# A minibinder for an acidic face of acyl carrier protein

This site on the acyl carrier protein of Spiroplasma poses a problem of mixed chemistry. Exposed leucine, methionine and isoleucine side chains lie among aspartates and glutamates, so a binder has to cover a greasy patch without stripping water from carboxylates that it cannot pair.

Target sequence: MDVLTEIRKVLKERGVSKQVDLNTEFKALGLDSLDLMDLVIEAEKKFGIKISDDKLMDIKTVADLVKIIEEVKK

The starting design, a helical minibinder of 76 residues: SEVTDEEVKAYLKEYLGDRAERWFEALKVGVEAEEEEVGETEAARRGRVALRMFKDWYGDAYETVKAMILKLRAQQ

Predicted structure:
Amino acid sequence: MDVLTEIRKVLKERGVSKQVDLNTEFKALGLDSLDLMDLVIEAEKKFGIKISDDKLMDIKTVADLVKIIEEVKK
Amino acid sequence: SEVTDEEVKAYLKEYLGDRAERWFEALKVGVEAEEEEVGETEAARRGRVALRMFKDWYGDAYETVKAMILKLRAQQ
């Protein structure tokens, strides 16, 4: 399961129509921190993982989230 | 001296615009989770994280909003 591909799907479902790359900032997509939390919760369910609250506070770009998911999945 | 849901949402609208109602519900859950020392539910975690992020982004408003929500809770 490709992490970036699944994140793109979730973002599209939330109405993000812009092209999303690894260095895209969530803030630049018009997402606030509540939206980010909802995205993380969906990702946790999809990948069967739990991301610590402290790591959540550090997420700024799509790459940040992808890296955390891939690290926790291991 | 009473606080209403609408007053809190009006205050939040200055910072969050149309997102004020959605945030109000999340922040209420966060305050309740902090006050009641209950087990971590998905909603409680979401609320607590919302509180932390609101404080980080809108620090000046955080103390006021939290105080208003605590007062709403006490009125019940």

All structures and binding outcomes here are computational predictions, not measurements. Each variant is built on the best design so far and compared with it.

## The central arginines

R46Y changes a residue in binder helix 3 that lies against the target's Leu34, Met37 and Ile41 and forms a salt bridge with Asp38. Once it is introduced, the design is predicted to become a far weaker binder. No reliable pose emerges, so the tyrosine's contacts are unknown, but a neutral ring presumably cannot replace the charge pairing with Asp38.

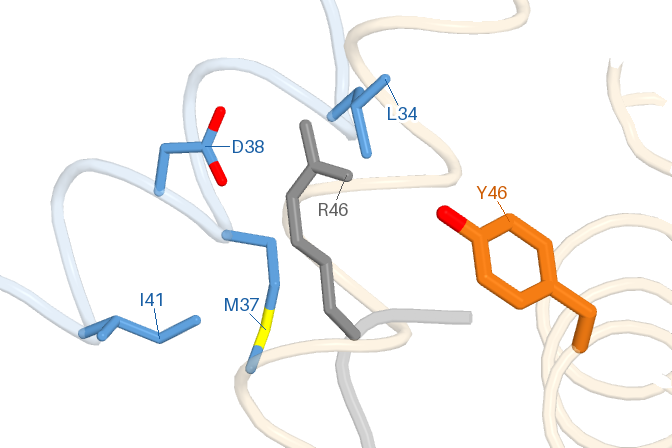
R46Y laid onto the earlier pose, with the old side chain gray, the new one orange, and target Leu34, Met37, Asp38 and Ile41 blue. Each close-up shows one of several predicted models, with close polar atoms joined by dashes; only those that persist from model to model count as bonds in the text.

R22M replaces a helix 2 arginine that pairs with target Asp32, Asp35 and Asp38 while resting on Leu34. With this change, the computed affinity falls sharply. The variant cannot be placed on the target with confidence. Methionine keeps a long, flexible chain, which suggests that the missing ingredient is the charged tip.

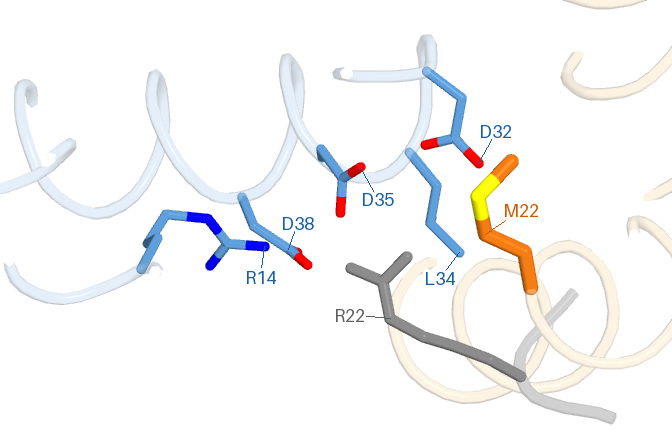
R22M laid onto the earlier pose, near target Asp32, Leu34, Asp35 and Asp38.

R45V shortens a helix 3 residue that touches target Met37, pairs with Glu44 and Asp53, and hydrogen-bonds to the backbone of Ile51. The variant's predicted engagement with the target fades badly, and its pose is again uncertain. Valine probably lacks both the reach and the polar groups needed here. The starting design remains the best so far.

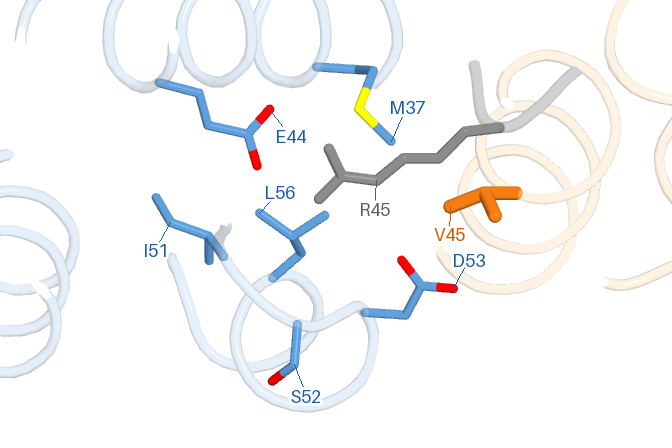
R45V with target Met37, Glu44, Ile51 and Asp53.

## Around the target's Ser33 and Met57

W23Q removes a helix 2 tryptophan that covers target Asp32, Ser33 and Leu34 and hydrogen-bonds to Asp32. This variant is expected to bind more tightly than the start, and it becomes the best design so far. Gln23 hydrogen-bonds to target Ser33, while binder Arg45 gains packing on target Lys50 and binder Met53 on target Met37. The smaller residue may let helix 3 settle differently, a benefit that could depend on its neighbors.

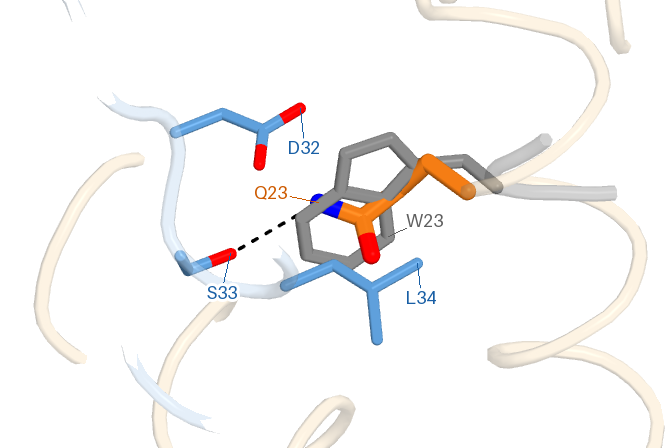
W23Q with target Asp32, Ser33 and Leu34.

D56K reverses a charge on helix 3, where Asp56 now forms a salt bridge with target Lys60. Compared with the W23Q design, it produces much looser predicted binding. Lys56 hydrogen-bonds to the backbone of target Met57, but the Lys60 pairing is gone, as is the one between binder Arg52 and target Asp54. In this setting those losses seem to outweigh new contacts with target Asp53.

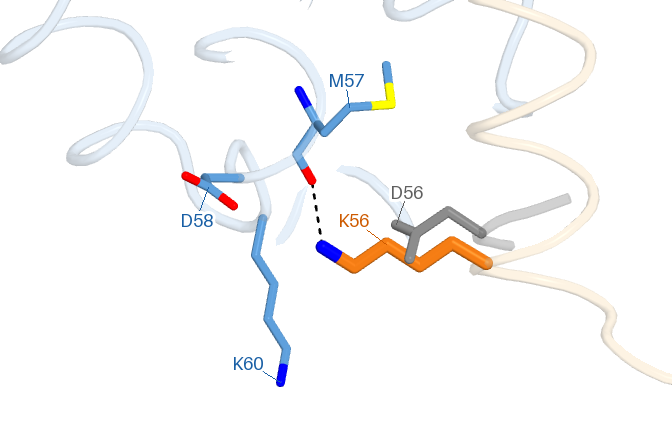
D56K with target Met57, Asp58 and Lys60.

The next variant combines Q23W with A44V and V49L on helix 3. Binder Gln23 bonds to target Ser33, Ala44 has no stable contact, and Val49 sits on target Met37 and Leu56. Once these changes are introduced, the design becomes a weaker binder in the model. Trp23 recovers its earlier contacts, Val44 stays clear, and Leu49 meets target Met37, Asp53 and Met57. Binder Ala26 and Arg46 lose packing on target Leu34 and Ile41, respectively. Added bulk may shift the helices, but no single change can be blamed.

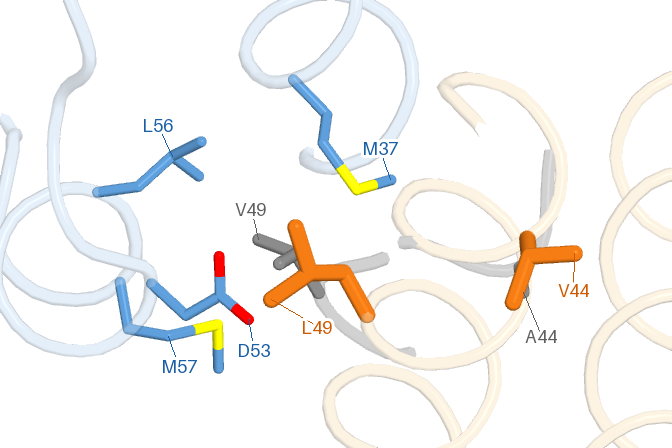
V49L and A44V with target Met37, Asp53, Leu56 and Met57.

R22K keeps the positive charge facing target Asp32, Asp35 and Asp38. With it introduced, the predicted affinity falls. Lys22 only grazes target Leu34 and makes none of the salt bridges, although binder Gln23 picks up target Asp32 and Leu34. Taken with R22M, this suggests that the aspartate cluster needs arginine's reach and broad guanidinium group as well as its charge.

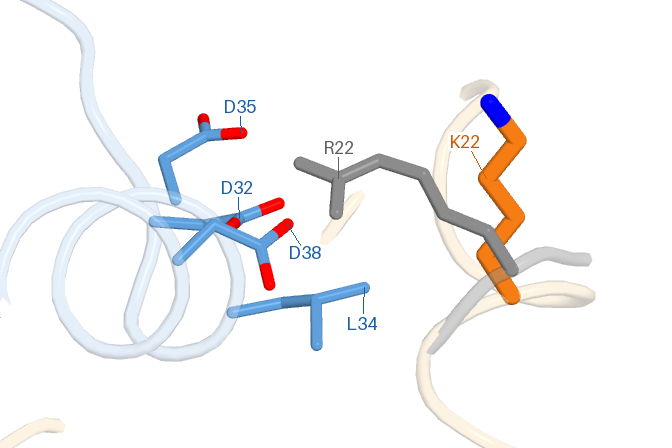
R22K with target Asp32, Leu34, Asp35 and Asp38.

W57E replaces a helix 3 tryptophan that spreads over target Lys27, Leu31, Asp32, Ser33 and Leu36. The variant's engagement with the target is predicted to fade. Glu57 pairs with target Lys27, but the ring's packing disappears, and binder Arg46 loses its packing on target Leu34 and Ile41. With the rest of this design unchanged, the ion pair apparently does not repay the lost surface.

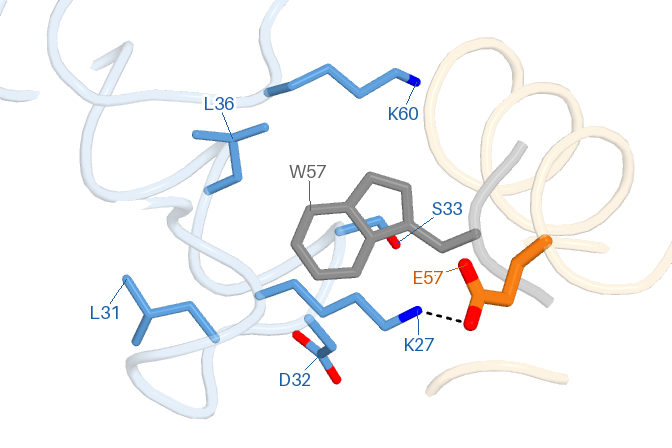
W57E with target Lys27, Leu31, Asp32, Ser33 and Leu36.

## The charged flanks and the nonpolar center

R19E, E36Y and F54L come together. On helix 2, Arg19 touches target Asp32, pairs with Asp35 and bonds to the Gly30 backbone, while Glu36 lies near target Asp53. On helix 3, Phe54 brushes target Ser33. By prediction, this variant should bind far less tightly than the best design so far. Leu54 packs against Ser33, but Glu19 and Tyr36 find no lasting partner, and binder Arg22 lets go of target Asp32, Leu34 and Asp35. Repulsion between Glu19 and the aspartates is a plausible cause, though it is not tested alone.

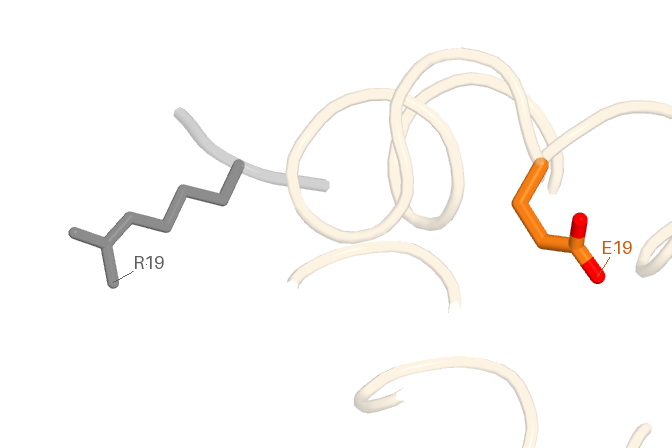
R19E, with the old binder laid onto the new pose.

R52Q neutralizes a helix 3 arginine that pairs with target Asp53 and Asp54 and leans on Met57. Compared with the best design so far, it produces far looser computed binding. Gln52 keeps the Met57 contact but loses the salt bridges, which points to charge as the important feature here.

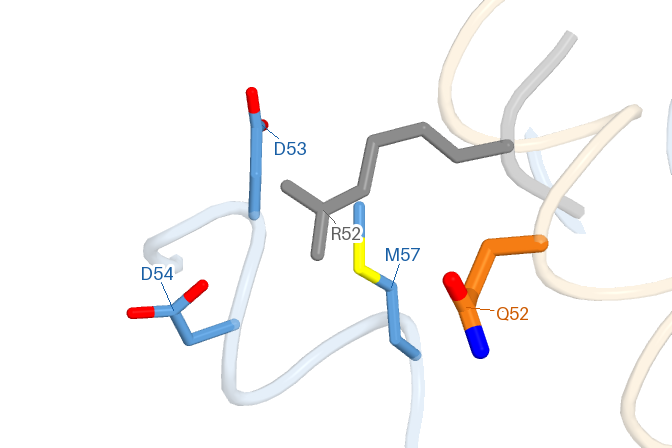
R52Q with target Asp53, Asp54 and Met57.

R46F returns to the binder arginine that now lies on target Leu34 and Ile41 and pairs with Asp38. Once it is introduced, the design is expected to be a weaker binder. Phe46 fits against target Leu34, Met37 and Ile41, but the Asp38 bridge is lost, along with that between binder Arg22 and target Asp32. As with tyrosine, a ring seems a poor substitute for a side chain that both packs and pairs.

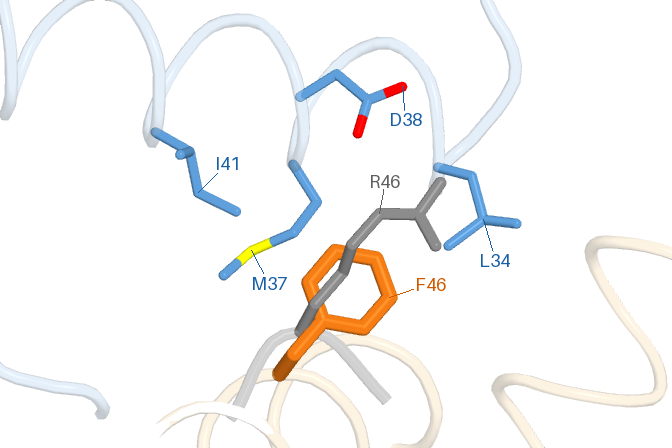
R46F with target Leu34, Met37, Asp38 and Ile41.

Q23M, V49I and Y58A alter the glutamine bonded to target Ser33, the valine on target Met37 and Leu56, and a loop tyrosine that skims target Asp32 and Ser33. With these introduced, the modelled affinity drops steeply. Met23 rests on target Ser33 and Leu34, Ile49 adds target Val40 and Ile41, and Ala58 makes no stable contact. Losing the Ser33 hydrogen bond and binder Arg52's bridge to target Asp54 may outweigh the extra packing, but the changes cannot be separated.

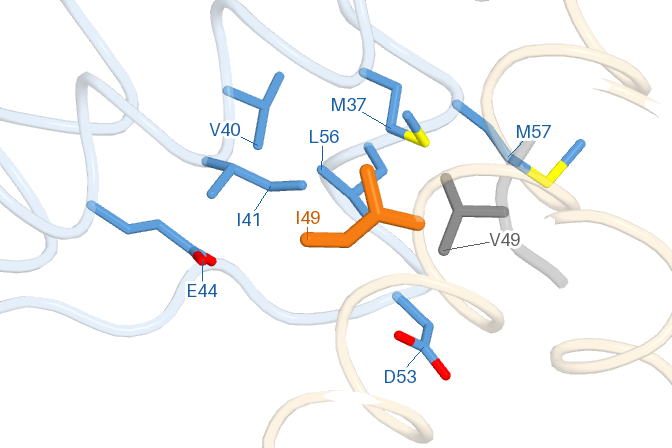
V49I with target Met37, Val40, Ile41 and Leu56.

## The rim of the interface

E36N removes a helix 2 carboxylate that sits close to the like charge of target Asp53. The variant's predicted engagement with the target fades markedly, so the design carrying only W23Q stays ahead. Asn36 has no steady partner, and binder Met53 leaves target Met37, while binder Gln23 and Arg45 gain contacts. These shifts do not explain so large a loss.

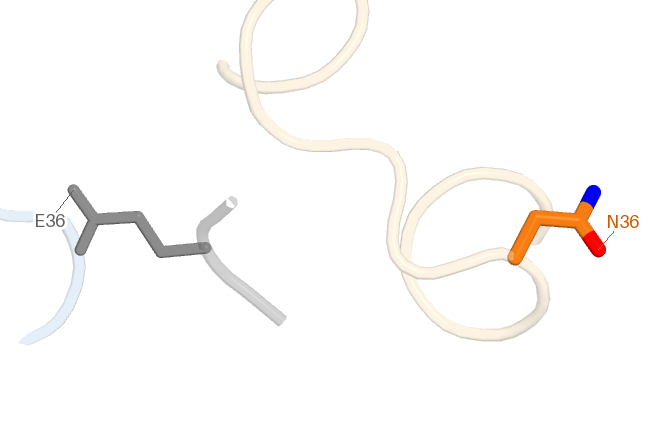
E36N, with the old binder superimposed on the new pose.

Q23W, D56K and W57E together replace the glutamine bonded to target Ser33, the aspartate paired with target Lys60, and the tryptophan lying across target Lys27, Leu31, Asp32, Ser33 and Leu36. This variant is predicted to bind far more tightly, and it is carried forward as the best design so far.

Trp23 again covers target Asp32, Ser33 and Leu34 and hydrogen-bonds to Asp32. Lys56 bonds to the backbone of target Met57, and Glu57 to target Ser33. Binder Glu42 gains target Ile41, and binder Arg45 and Val49 gain target Asp53. Since D56K and W57E each lose alone, and Q23W undoes a favorable change, the effects are not additive. Perhaps the region around Ser33 accommodates one tryptophan better than two, with a polar residue at the other position bonding to the serine.

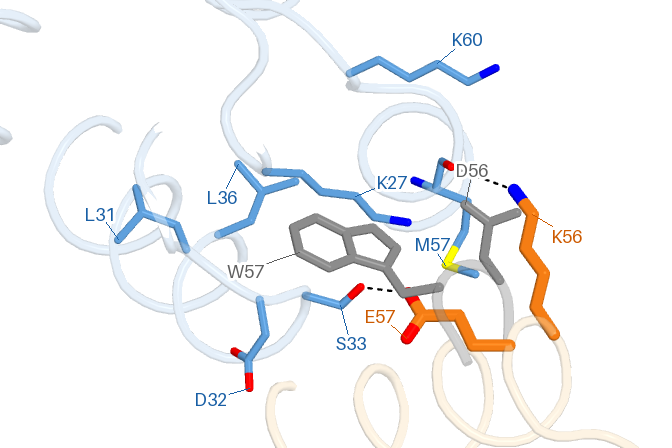
W57E and D56K with target Lys27, Ser33, Met57 and Lys60.

R19K, E40Q and R52V are made on this new background, where Arg19 pairs with target Asp32, the loop residue Glu40 lies near target Asp53, and Arg52 contacts target Asp54 and Met57. Compared with the best design so far, they produce much looser predicted binding. Lys19 keeps its salt bridge, Gln40 has no stable contact, and Val52 lies against target Asp53 and Leu56. Binder Arg22 loses target Asp38, and Trp23 loses target Asp32. The missing Asp54 bridge probably contributes, as R52Q suggests, though the other changes may share the cost.

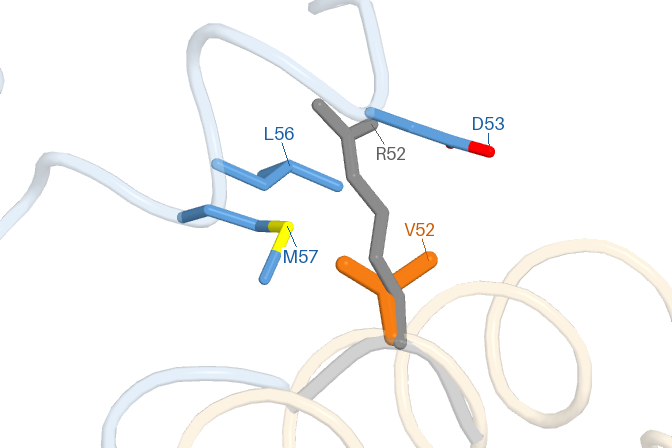
R52V, with the old binder laid onto the new pose, near target Asp53, Leu56 and Met57.

E42F replaces a helix 3 glutamate that touches target Ile41 and pairs with Lys45. Once it is introduced, the design is computed to be a weaker binder. Phe42 keeps the Ile41 contact but cannot pair with the lysine, and a new bridge from binder Glu40 to target Lys50 apparently does not compensate.

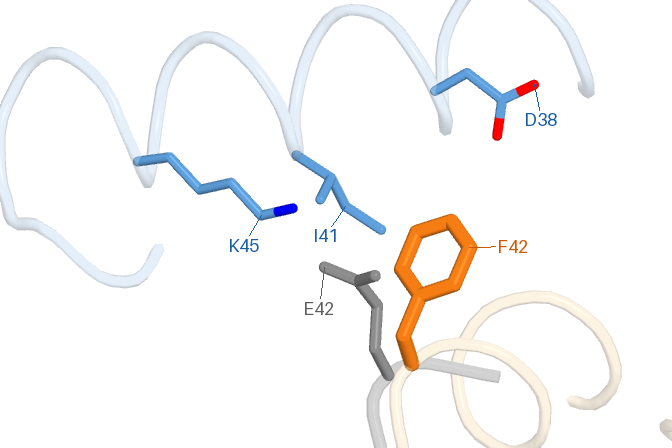
E42F with target Asp38, Ile41 and Lys45.

## The whole interface

The best design overall is the Q23W, D56K, W57E variant. Because position 23 returns to tryptophan, it differs from the start only by D56K and W57E, and it is predicted to bind far more tightly than the start.

Final sequence: SEVTDEEVKAYLKEYLGDRAERWFEALKVGVEAEEEEVGETEAARRGRVALRMFKKEYGDAYETVKAMILKLRAQQ

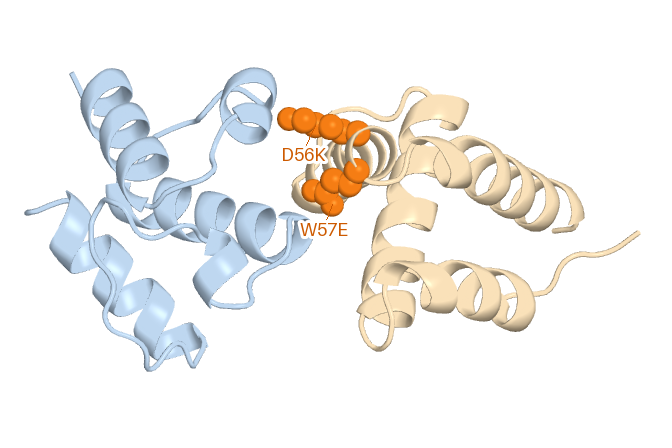
The final complex, with the target pale blue, the binder pale orange, and side chains that differ from the start as orange spheres.

The predictions favor a binder whose arginines reach the target's carboxylates while lying along its nonpolar side chains. Binder Arg22 serves target Asp32, Asp35 and Asp38; Arg46 serves Asp38; Arg45 serves Glu44 and Asp53; and Arg52 serves Asp54. Between them, binder Ala26, Val49 and Met53 cover target Leu34, Met37 and Met57. At the edges, the favored design keeps a positive residue at binder position 19 and Glu42 opposite target Lys45, and it uses Trp23, Lys56 and Glu57 as a set.

The predictions argue against trading those salt bridges for nonpolar contact, substituting lysine for binder Arg22, or replacing binder Glu36 with asparagine. Larger residues at position 49 appear only in losing combinations. Changes at binder positions 23, 56 and 57 are best judged together, since what each is worth appears to depend on the others.